Client: What is the starting design, and how does it sit on its target?

The target, a Streptomyces NUDIX domain-containing protein: MSASVFFTDEHDRPVQLHSVYSPEHPWQWPGGTAETGERPWETAVRETAEETGLVVPGPPRLLAAVFGLPGPGFPSSTVTFVFDGGRLTGEQFASIVLAPEEHDELRALPLEQWRALMPVGDFDRLTAVMEARRSGMAAYVGAWDWDIGPDGPVTHAGEAAQ

The starting minibinder, 71 residues: MRRRRRKLSPRERRRLAREIRKVPKSDDIARIKRSVEVDDDGDNIVTVTFIDGETDEPSGVLILRLRARRR

Co-folded model of the target and the binder:
Amino acid sequence: MSASVFFTDEHDRPVQLHSVYSPEHPWQWPGGTAETGERPWETAVRETAEETGLVVPGPPRLLAAVFGLPGPGFPSSTVTFVFDGGRLTGEQFASIVLAPEEHDELRALPLEQWRALMPVGDFDRLTAVMEARRSGMAAYVGAWDWDIGPDGPVTHAGEAAQ
Amino acid sequence: MRRRRRKLSPRERRRLAREIRKVPKSDDIARIKRSVEVDDDGDNIVTVTFIDGETDEPSGVLILRLRARRR
């Protein structure tokens, strides 16, 4: 089980982090795999603090549950819970400290500018999360593929991603 | 840990956070880049570049040497 936190800046532009190790999913939300005994919200808060230094305020608001397809790159079925982190102030955004082993860049971009930077499945997931925040109805994303990168199937498929 | 980058200690991360807060930069930052290079002595040279969201130009830079770990 994994958990992530979706942020925008104060202009409602999605905030994403650039992976230093995943050509398949180069732009990511803060998040990761649960530790033993963690609930999804606990995982989301812990991973966000580790990767960005941000404190995610409660109560938990779910935006999506994402089913990750098993494949060569990640041989198990996965579920990811995506929680709403809200809007970052300019000061909060500028104060982010990236974990260098995970990410080397962060960006706030208008939604449509993300389309060209990520796989179609990732962009569809991003769109679903944006809609869930707007509507107040959590999304079910029933198929997301670990092994499809921005330019199609990854040539180095077979390595587990985070 | 697939890359040659050295993981930052909790102390190093706190120092970086303090130094970031001191960097003069514009009010509308929309992109932050971080690079890490290892010098000849094994120290991490960390560069953090703050990029303005309106101009897409750098408006602040931090360069910090993090000493090779010793006990």
């Amino acid at each position: 089980m994994s958990a992530s936190v979706f942020f925008t800046d104060e202009h409602d532009r999605p905030v994403q982090l650039h992976s230093v190790y995943s050509p398949e999913h180069p732009w990511q939300w803060p998040g990761g795999t649960a530790e033993t005994g963690e609930r999804p919200w606990e995982t989301a808060v812990r991973e966000t603090a580790e990767e960005t230094g941000l404190v995610v305020p409660g109560p938990p608001r779910l935006l999506a549950a994402v089913f990750g397809l098993p494949g060569p790159g990640f041989p198990s079925s996965t579920v990811t819970f995506v929680f709403d982190g809200g809007r970052l102030t300019g000061e909060q955004f500028a104060s982010i400290v990236l974990a260098p082993e995970e990410h080397d860049e962060l960006r706030a971009l208008p939604l449509e500018q993300w389309r060209a930077l990520m796989p179609v499945g990732d962009f569809d997931r991003l769109t679903a999360v944006m809609e869930a925040r707007r509507s107040g109805m959590a999304a079910y994303v029933g198929a997301w593929d670990w092994d499809i990168g921005p330019d199609g199937p990854v040539t180095h498929a077979g390595e587990a991603a985070q | 840990m697939r890359r040659r980058r050295r993981k930052l200690s909790p102390r190093e991360r706190r120092r970086l956070a303090r130094e970031i807060r001191k960097v003069p930069k514009s009010d509308d930052i929309a992109r932050i880049k971080r690079s890490v290079e290892v010098d000849d002595d094994g120290d991490n040279i960390v560069t953090v570049t703050f990029i303005d969201g309106e101009t897409d130009e750098p408006s602040g830079v931090l360069i910090l040497r993090l000493r090779a770990r010793r006990r």

Consultant: Every structure and effect here is computed, with nothing measured in a lab. The binder's first strand pairs with a target strand, with Ala30, Ile32 and Arg34 forming backbone hydrogen bonds to target Ala108, Leu106 and Asp104. Its opening loop and first helix lie against the target loop spanning Val97 to Glu101.

Client: Tell me what mutating the binder with R3E, I29K, K33N and F50W does to predicted affinity.

Consultant: Lowers it sharply in the prediction, and the mutant finds no reliable placement. In the parent, the binder's loop residue Ile29 rests against target Phe93, and its strand residue Lys33 against target Glu105. Putting a charge beside that aromatic ring may be costly, but the mutations cannot be separated. The starting design stays the parent.

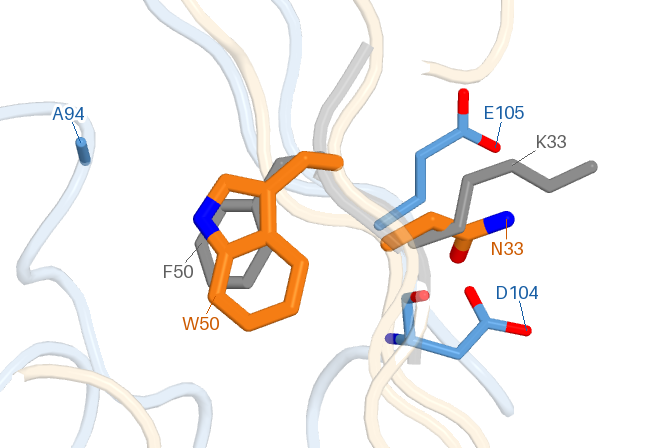
K33N and F50W overlaid on the parent's pose near target Ala94, Asp104 and Glu105, with old side chains gray, new ones orange and target residues blue. In every panel, a dashed line is a polar contact in that particular model; some don't hold up in repeat predictions, and the text doesn't count them.

Client: Quick sanity check on R2N, A30S and R34K: gain, loss, or wash?

Consultant: A predicted loss. Ser30 and Lys34 preserve the strand pairing, and position 2 stays clear of the target. Lys34 reaches target Leu98 but packs less against Asp104, while binder Arg31 loses its packing with target Glu105. No single culprit emerges.

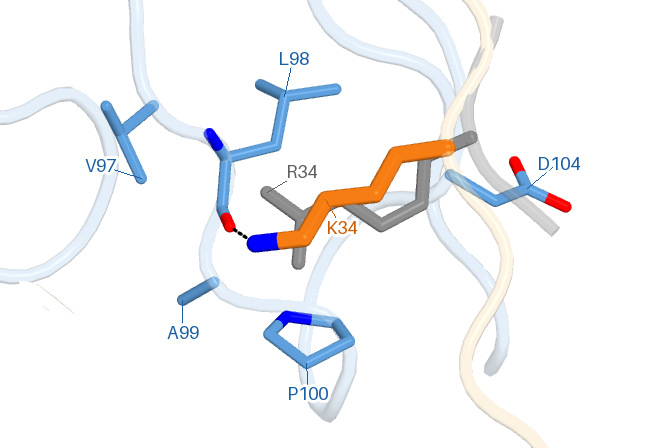
R34K beside target Leu98, Pro100 and Asp104.

Client: Predict the direction in which L8G shifts affinity.

Consultant: Neither direction; predicted affinity is about the same. Leu8, in the opening loop, leans on target Pro100, which glycine only grazes. The binder shifts, and its Lys7 trades target Glu101 for salt bridges with Glu50 and Glu102, possibly compensating. The parent stays.

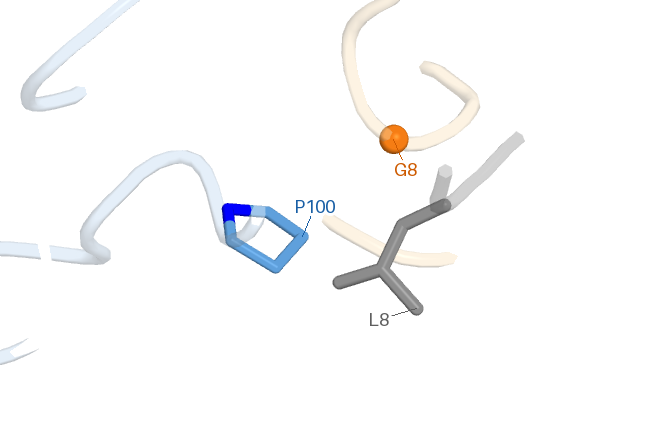
L8G next to target Pro100.

Client: Is the R13P mutant predicted to bind weaker than the parent, or stronger?

Consultant: Weaker, the prediction says. From the helix, binder Arg13 hydrogen-bonds to the backbone of target Glu50. Proline cannot donate that bond and merely brushes target Val97. It may also disturb the helix.

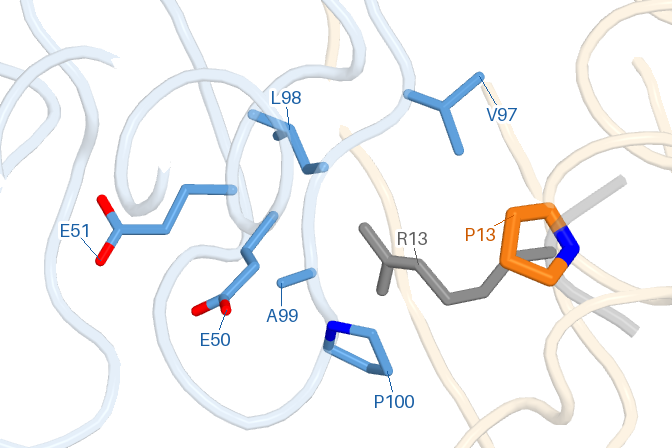
R13P with target Glu50, Glu51 and Val97 through Pro100.

Client: Tell me what R5V, R6P and F50W do to modelled affinity.

Consultant: They raise predicted affinity, making this the new parent. In the loop, Val5 settles against target Pro100, which Arg5 only skims, while Pro6 makes light contact. On the second strand, Trp50 packs against target Ala94 and hydrogen-bonds to its backbone, which phenylalanine's ring cannot do. Binder Ile20 also gains contact with target Ser95. Any of these could contribute.

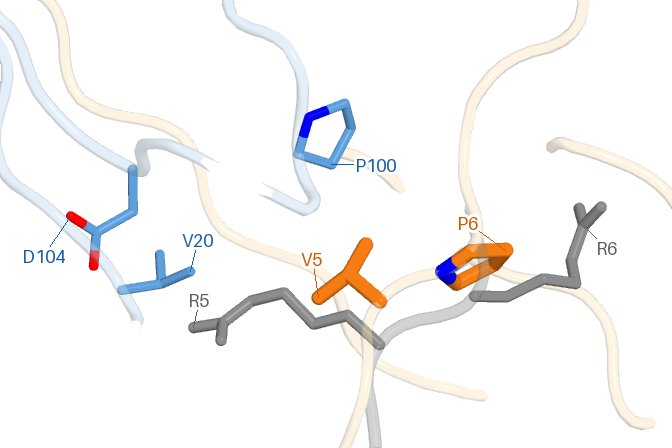
R5V and R6P near target Val20, Pro100 and Asp104.

Client: And P6R: gain, loss, or wash?

Consultant: A predicted wash, so Pro6 stays. Both residues only brush target Pro100. This reversal suggests the previous gain comes mainly from Val5, Trp50 or both.

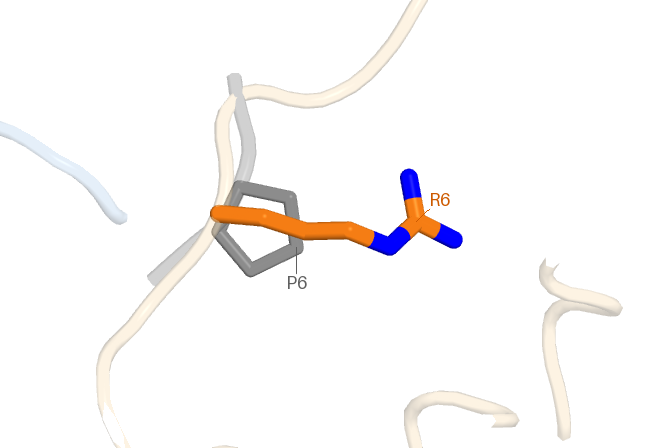
P6R, with no target residue close enough to be drawn.

Client: Which way is I32M expected to shift affinity?

Consultant: Neither way, as modelled. Methionine keeps the strand's backbone bond and packing with target Leu106, exchanging target Phe93 and Ala94 for Ile96. This hydrophobic patch seems to accept more than one shape. Ile32 stays.

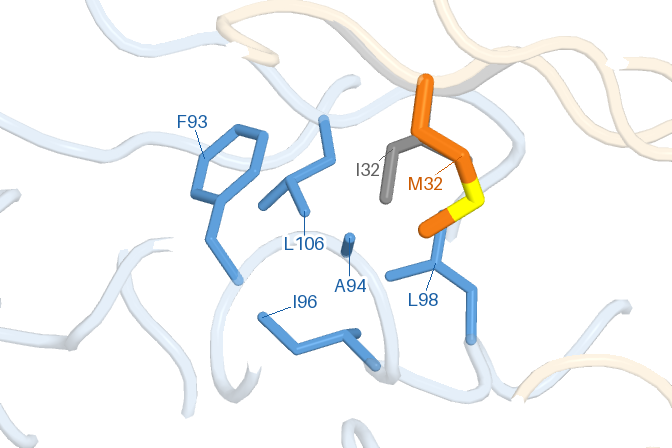
I32M among target Phe93, Ala94, Ile96 and Leu106.

Client: Would a mutant with A30F, I32Y and R34V be expected to bind weaker or stronger?

Consultant: Probably neither; predicted affinity is roughly equal. The strand pairing survives, Phe30 reaches target Leu109, and Tyr32 hydrogen-bonds to the backbone of target Ile96 but leaves Phe93 and Ala94. Val34 meets target Leu98 while giving up the bonds this parent's arginine makes to the backbone of Pro100 and His103. Gains and losses may cancel, and the parent stays.

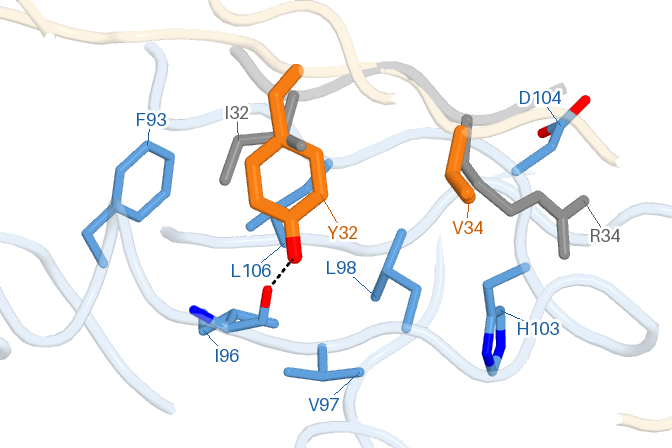
I32Y and R34V near target Ile96, Leu98, Asp104 and Leu106.

Client: Tell me what K7R, L8D, A30P and K33I do to computed affinity.

Consultant: They cut predicted affinity severely, leaving no dependable binding arrangement. Proline lacks the backbone NH used in strand pairing, so Pro30 opposite target Ala108 is a natural suspect. However, the parent's contacts with target Glu101, Pro100 and Glu105 involve the other mutated positions, so the cause is uncertain.

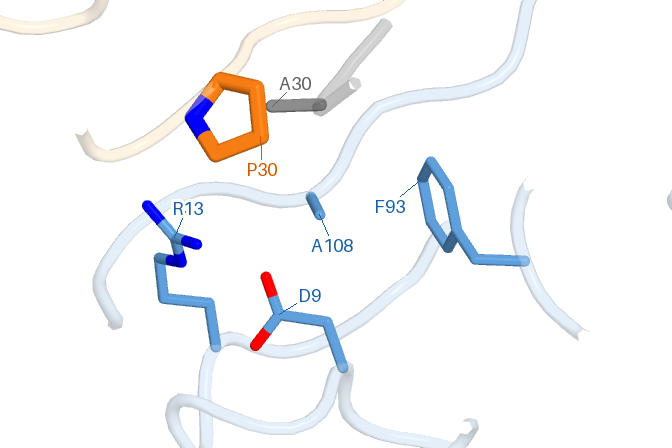
A30P near target Arg13, Phe93 and Ala108.

Client: Quick check on K7Q, L8T, L16Y and I20L: gain, loss, or wash?

Consultant: A large predicted loss. In the loop, Gln7 lets go of target Glu101, and Thr8 no longer leans on Pro100. In the helix, Tyr16 stays against target Val97, while Leu20 moves there from Ser95. Loosening the loop while reshaping the helix face may be too much together.

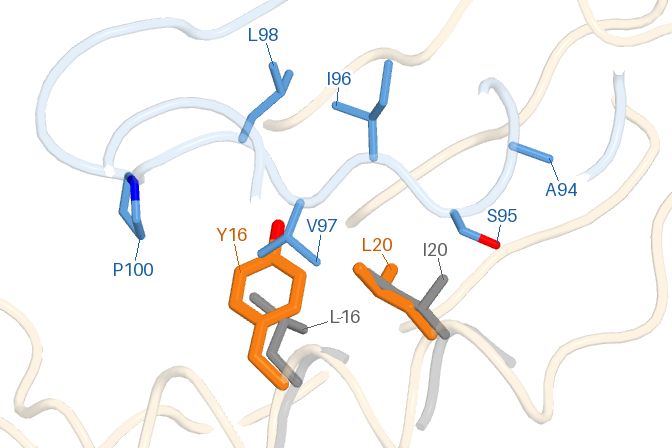
I20L and L16Y beside target Ser95, Val97 and Pro100.

Client: Predict the direction in which R34T shifts affinity.

Consultant: Upward; predicted affinity rises, and this becomes the parent. Threonine drops arginine's bonds to target Pro100 and His103, keeps the pairing with Asp104, and nestles against Leu98 and Pro100. Binder Arg13 also meets target Ala99. An uncharged, strand-favoring residue may suit this nonpolar spot. Lys34 and Val34 also reach Leu98 without a gain, though accompanying mutations cloud that comparison.

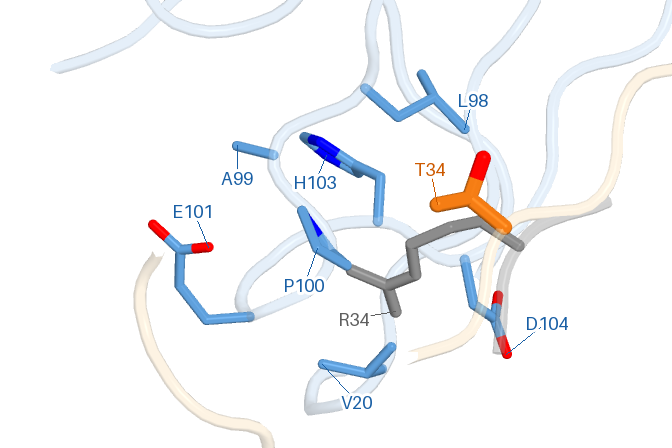
R34T with target Leu98, Pro100, His103 and Asp104.

Client: Is A30G predicted to bind weaker than that parent, or stronger?

Consultant: Roughly equal in the prediction, so Ala30 stays. Glycine keeps the backbone bond to target Ala108, suggesting that alanine's methyl group adds little.

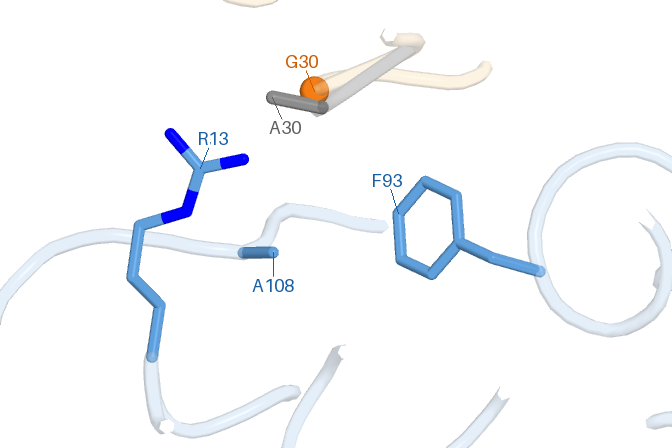
A30G near target Arg13, Phe93 and Ala108.

Client: Tell me what R4A, A17L, I29F and R31L do to predicted affinity.

Consultant: They lower it greatly, as computed. Ala4 stays off the target, Leu17 in the helix presses closer to target Val97, and Phe29 extends from target Phe93 to Ala94, which binder Ile32 loses. Leu31 forfeits the strand's salt bridge with target Glu105. Crowding or the missing charge could matter, but neither is isolated.

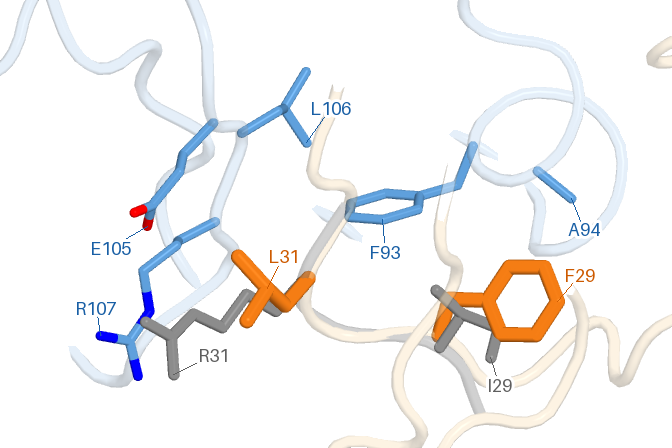
R31L and I29F near target Phe93, Ala94, Glu105 and Arg107.

Client: Gain, loss, or wash for V5H, D27A, T34L and S35L?

Consultant: A predicted gain, and all are carried forward. Leu34 keeps target Leu98 and Pro100 and adds packing against Asp104, plausibly filling the space more fully. His5 moves from target Pro100 and Glu101 to Val20. Nearby, binder Arg3 gains a salt bridge with target Asp104, and Pro6 a backbone bond with target Glu101. Ala27 and Leu35 make no lasting target contact. The credit belongs to the set.

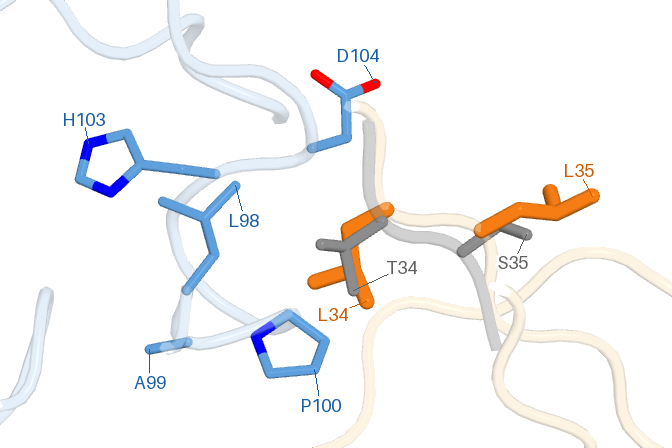
T34L and S35L near target Leu98, Pro100 and Asp104.

Client: Which way do I29V, R31A and S59G shift modelled affinity?

Consultant: Neither way, by prediction, so the parent stays. Val29 still meets target Phe93, and position 59, on the third strand, stays out of contact. Ala31 loses the salt bridge with target Glu105 but also removes a positive charge beside target Arg107, perhaps an even trade. Losing that bridge alone therefore seems unlikely to explain the drop in the R31L mutant.

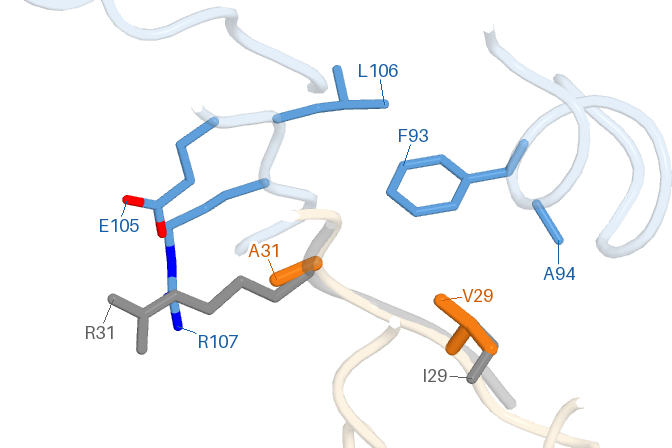
R31A and I29V near target Phe93, Glu105 and Arg107.

Client: Would a mutant with P6F, K25V, A30R and I32V be expected to bind weaker or stronger?

Consultant: Weaker, as modelled. Phe6 loses the backbone bond to target Glu101, Arg30 brings a like charge against target Arg13, and the shorter Val32 no longer reaches target Ala94. Loop position 25 just grazes Ala94 either way. Repulsion and lost contacts could both contribute.

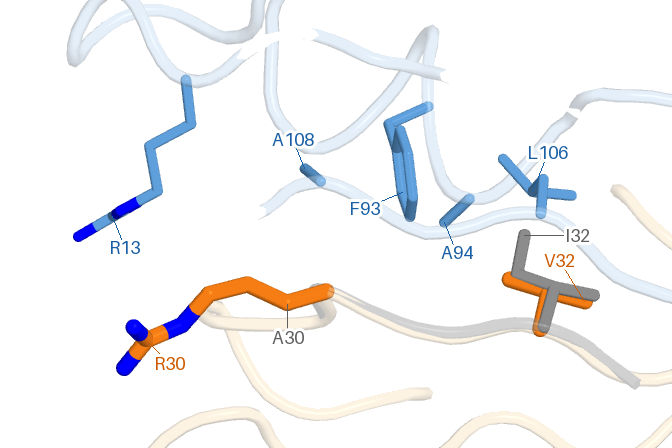
I32V and A30R near target Arg13, Phe93, Ala94 and Leu106.

Client: Which design comes out best overall?

Consultant: The current parent, carrying R5H, R6P, D27A, R34L, S35L and F50W relative to the start. Its predicted binding is far better, and its interface is modelled with confidence.

Its sequence: MRRRHPKLSPRERRRLAREIRKVPKSADIARIKLLVEVDDDGDNIVTVTWIDGETDEPSGVLILRLRARRR

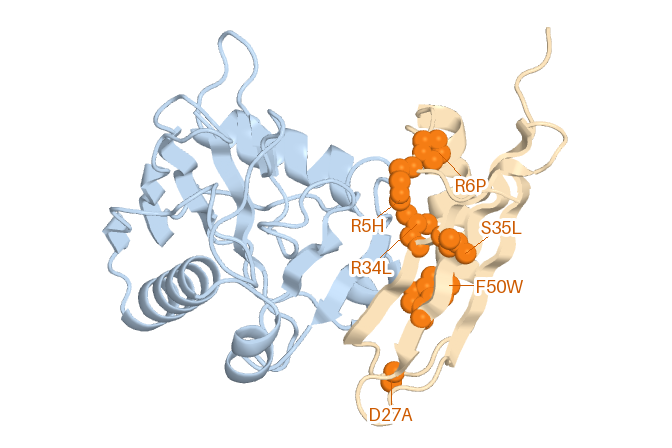
The final complex, with the target pale blue, the binder pale orange and side chains differing from the start as orange spheres.

Client: So what does this target want from a binder?

Consultant: The predictions favor a strand whose positions 30, 32 and 34 pair with target Ala108, Leu106 and Asp104. Position 30 can be small, 32 suits a hydrophobic residue such as isoleucine or methionine, and 34 suits threonine or leucine against target Leu98 and Pro100.

Around that strand, they favor binder Arg13 bonding to the target backbone, aliphatic residues at 16 and 20 against target Val97, and isoleucine or valine at 29 against target Phe93. The best design also sets Trp50 against target Ala94 and its opening loop along target Pro100 and Glu101, though their separate contributions are unresolved.

The clearest thing to avoid is proline at 13. On evidence from combined mutations only, the predictions also disfavor proline or arginine at 30, lysine or phenylalanine at 29, replacing Lys33, and reworking the opening loop and helix face together.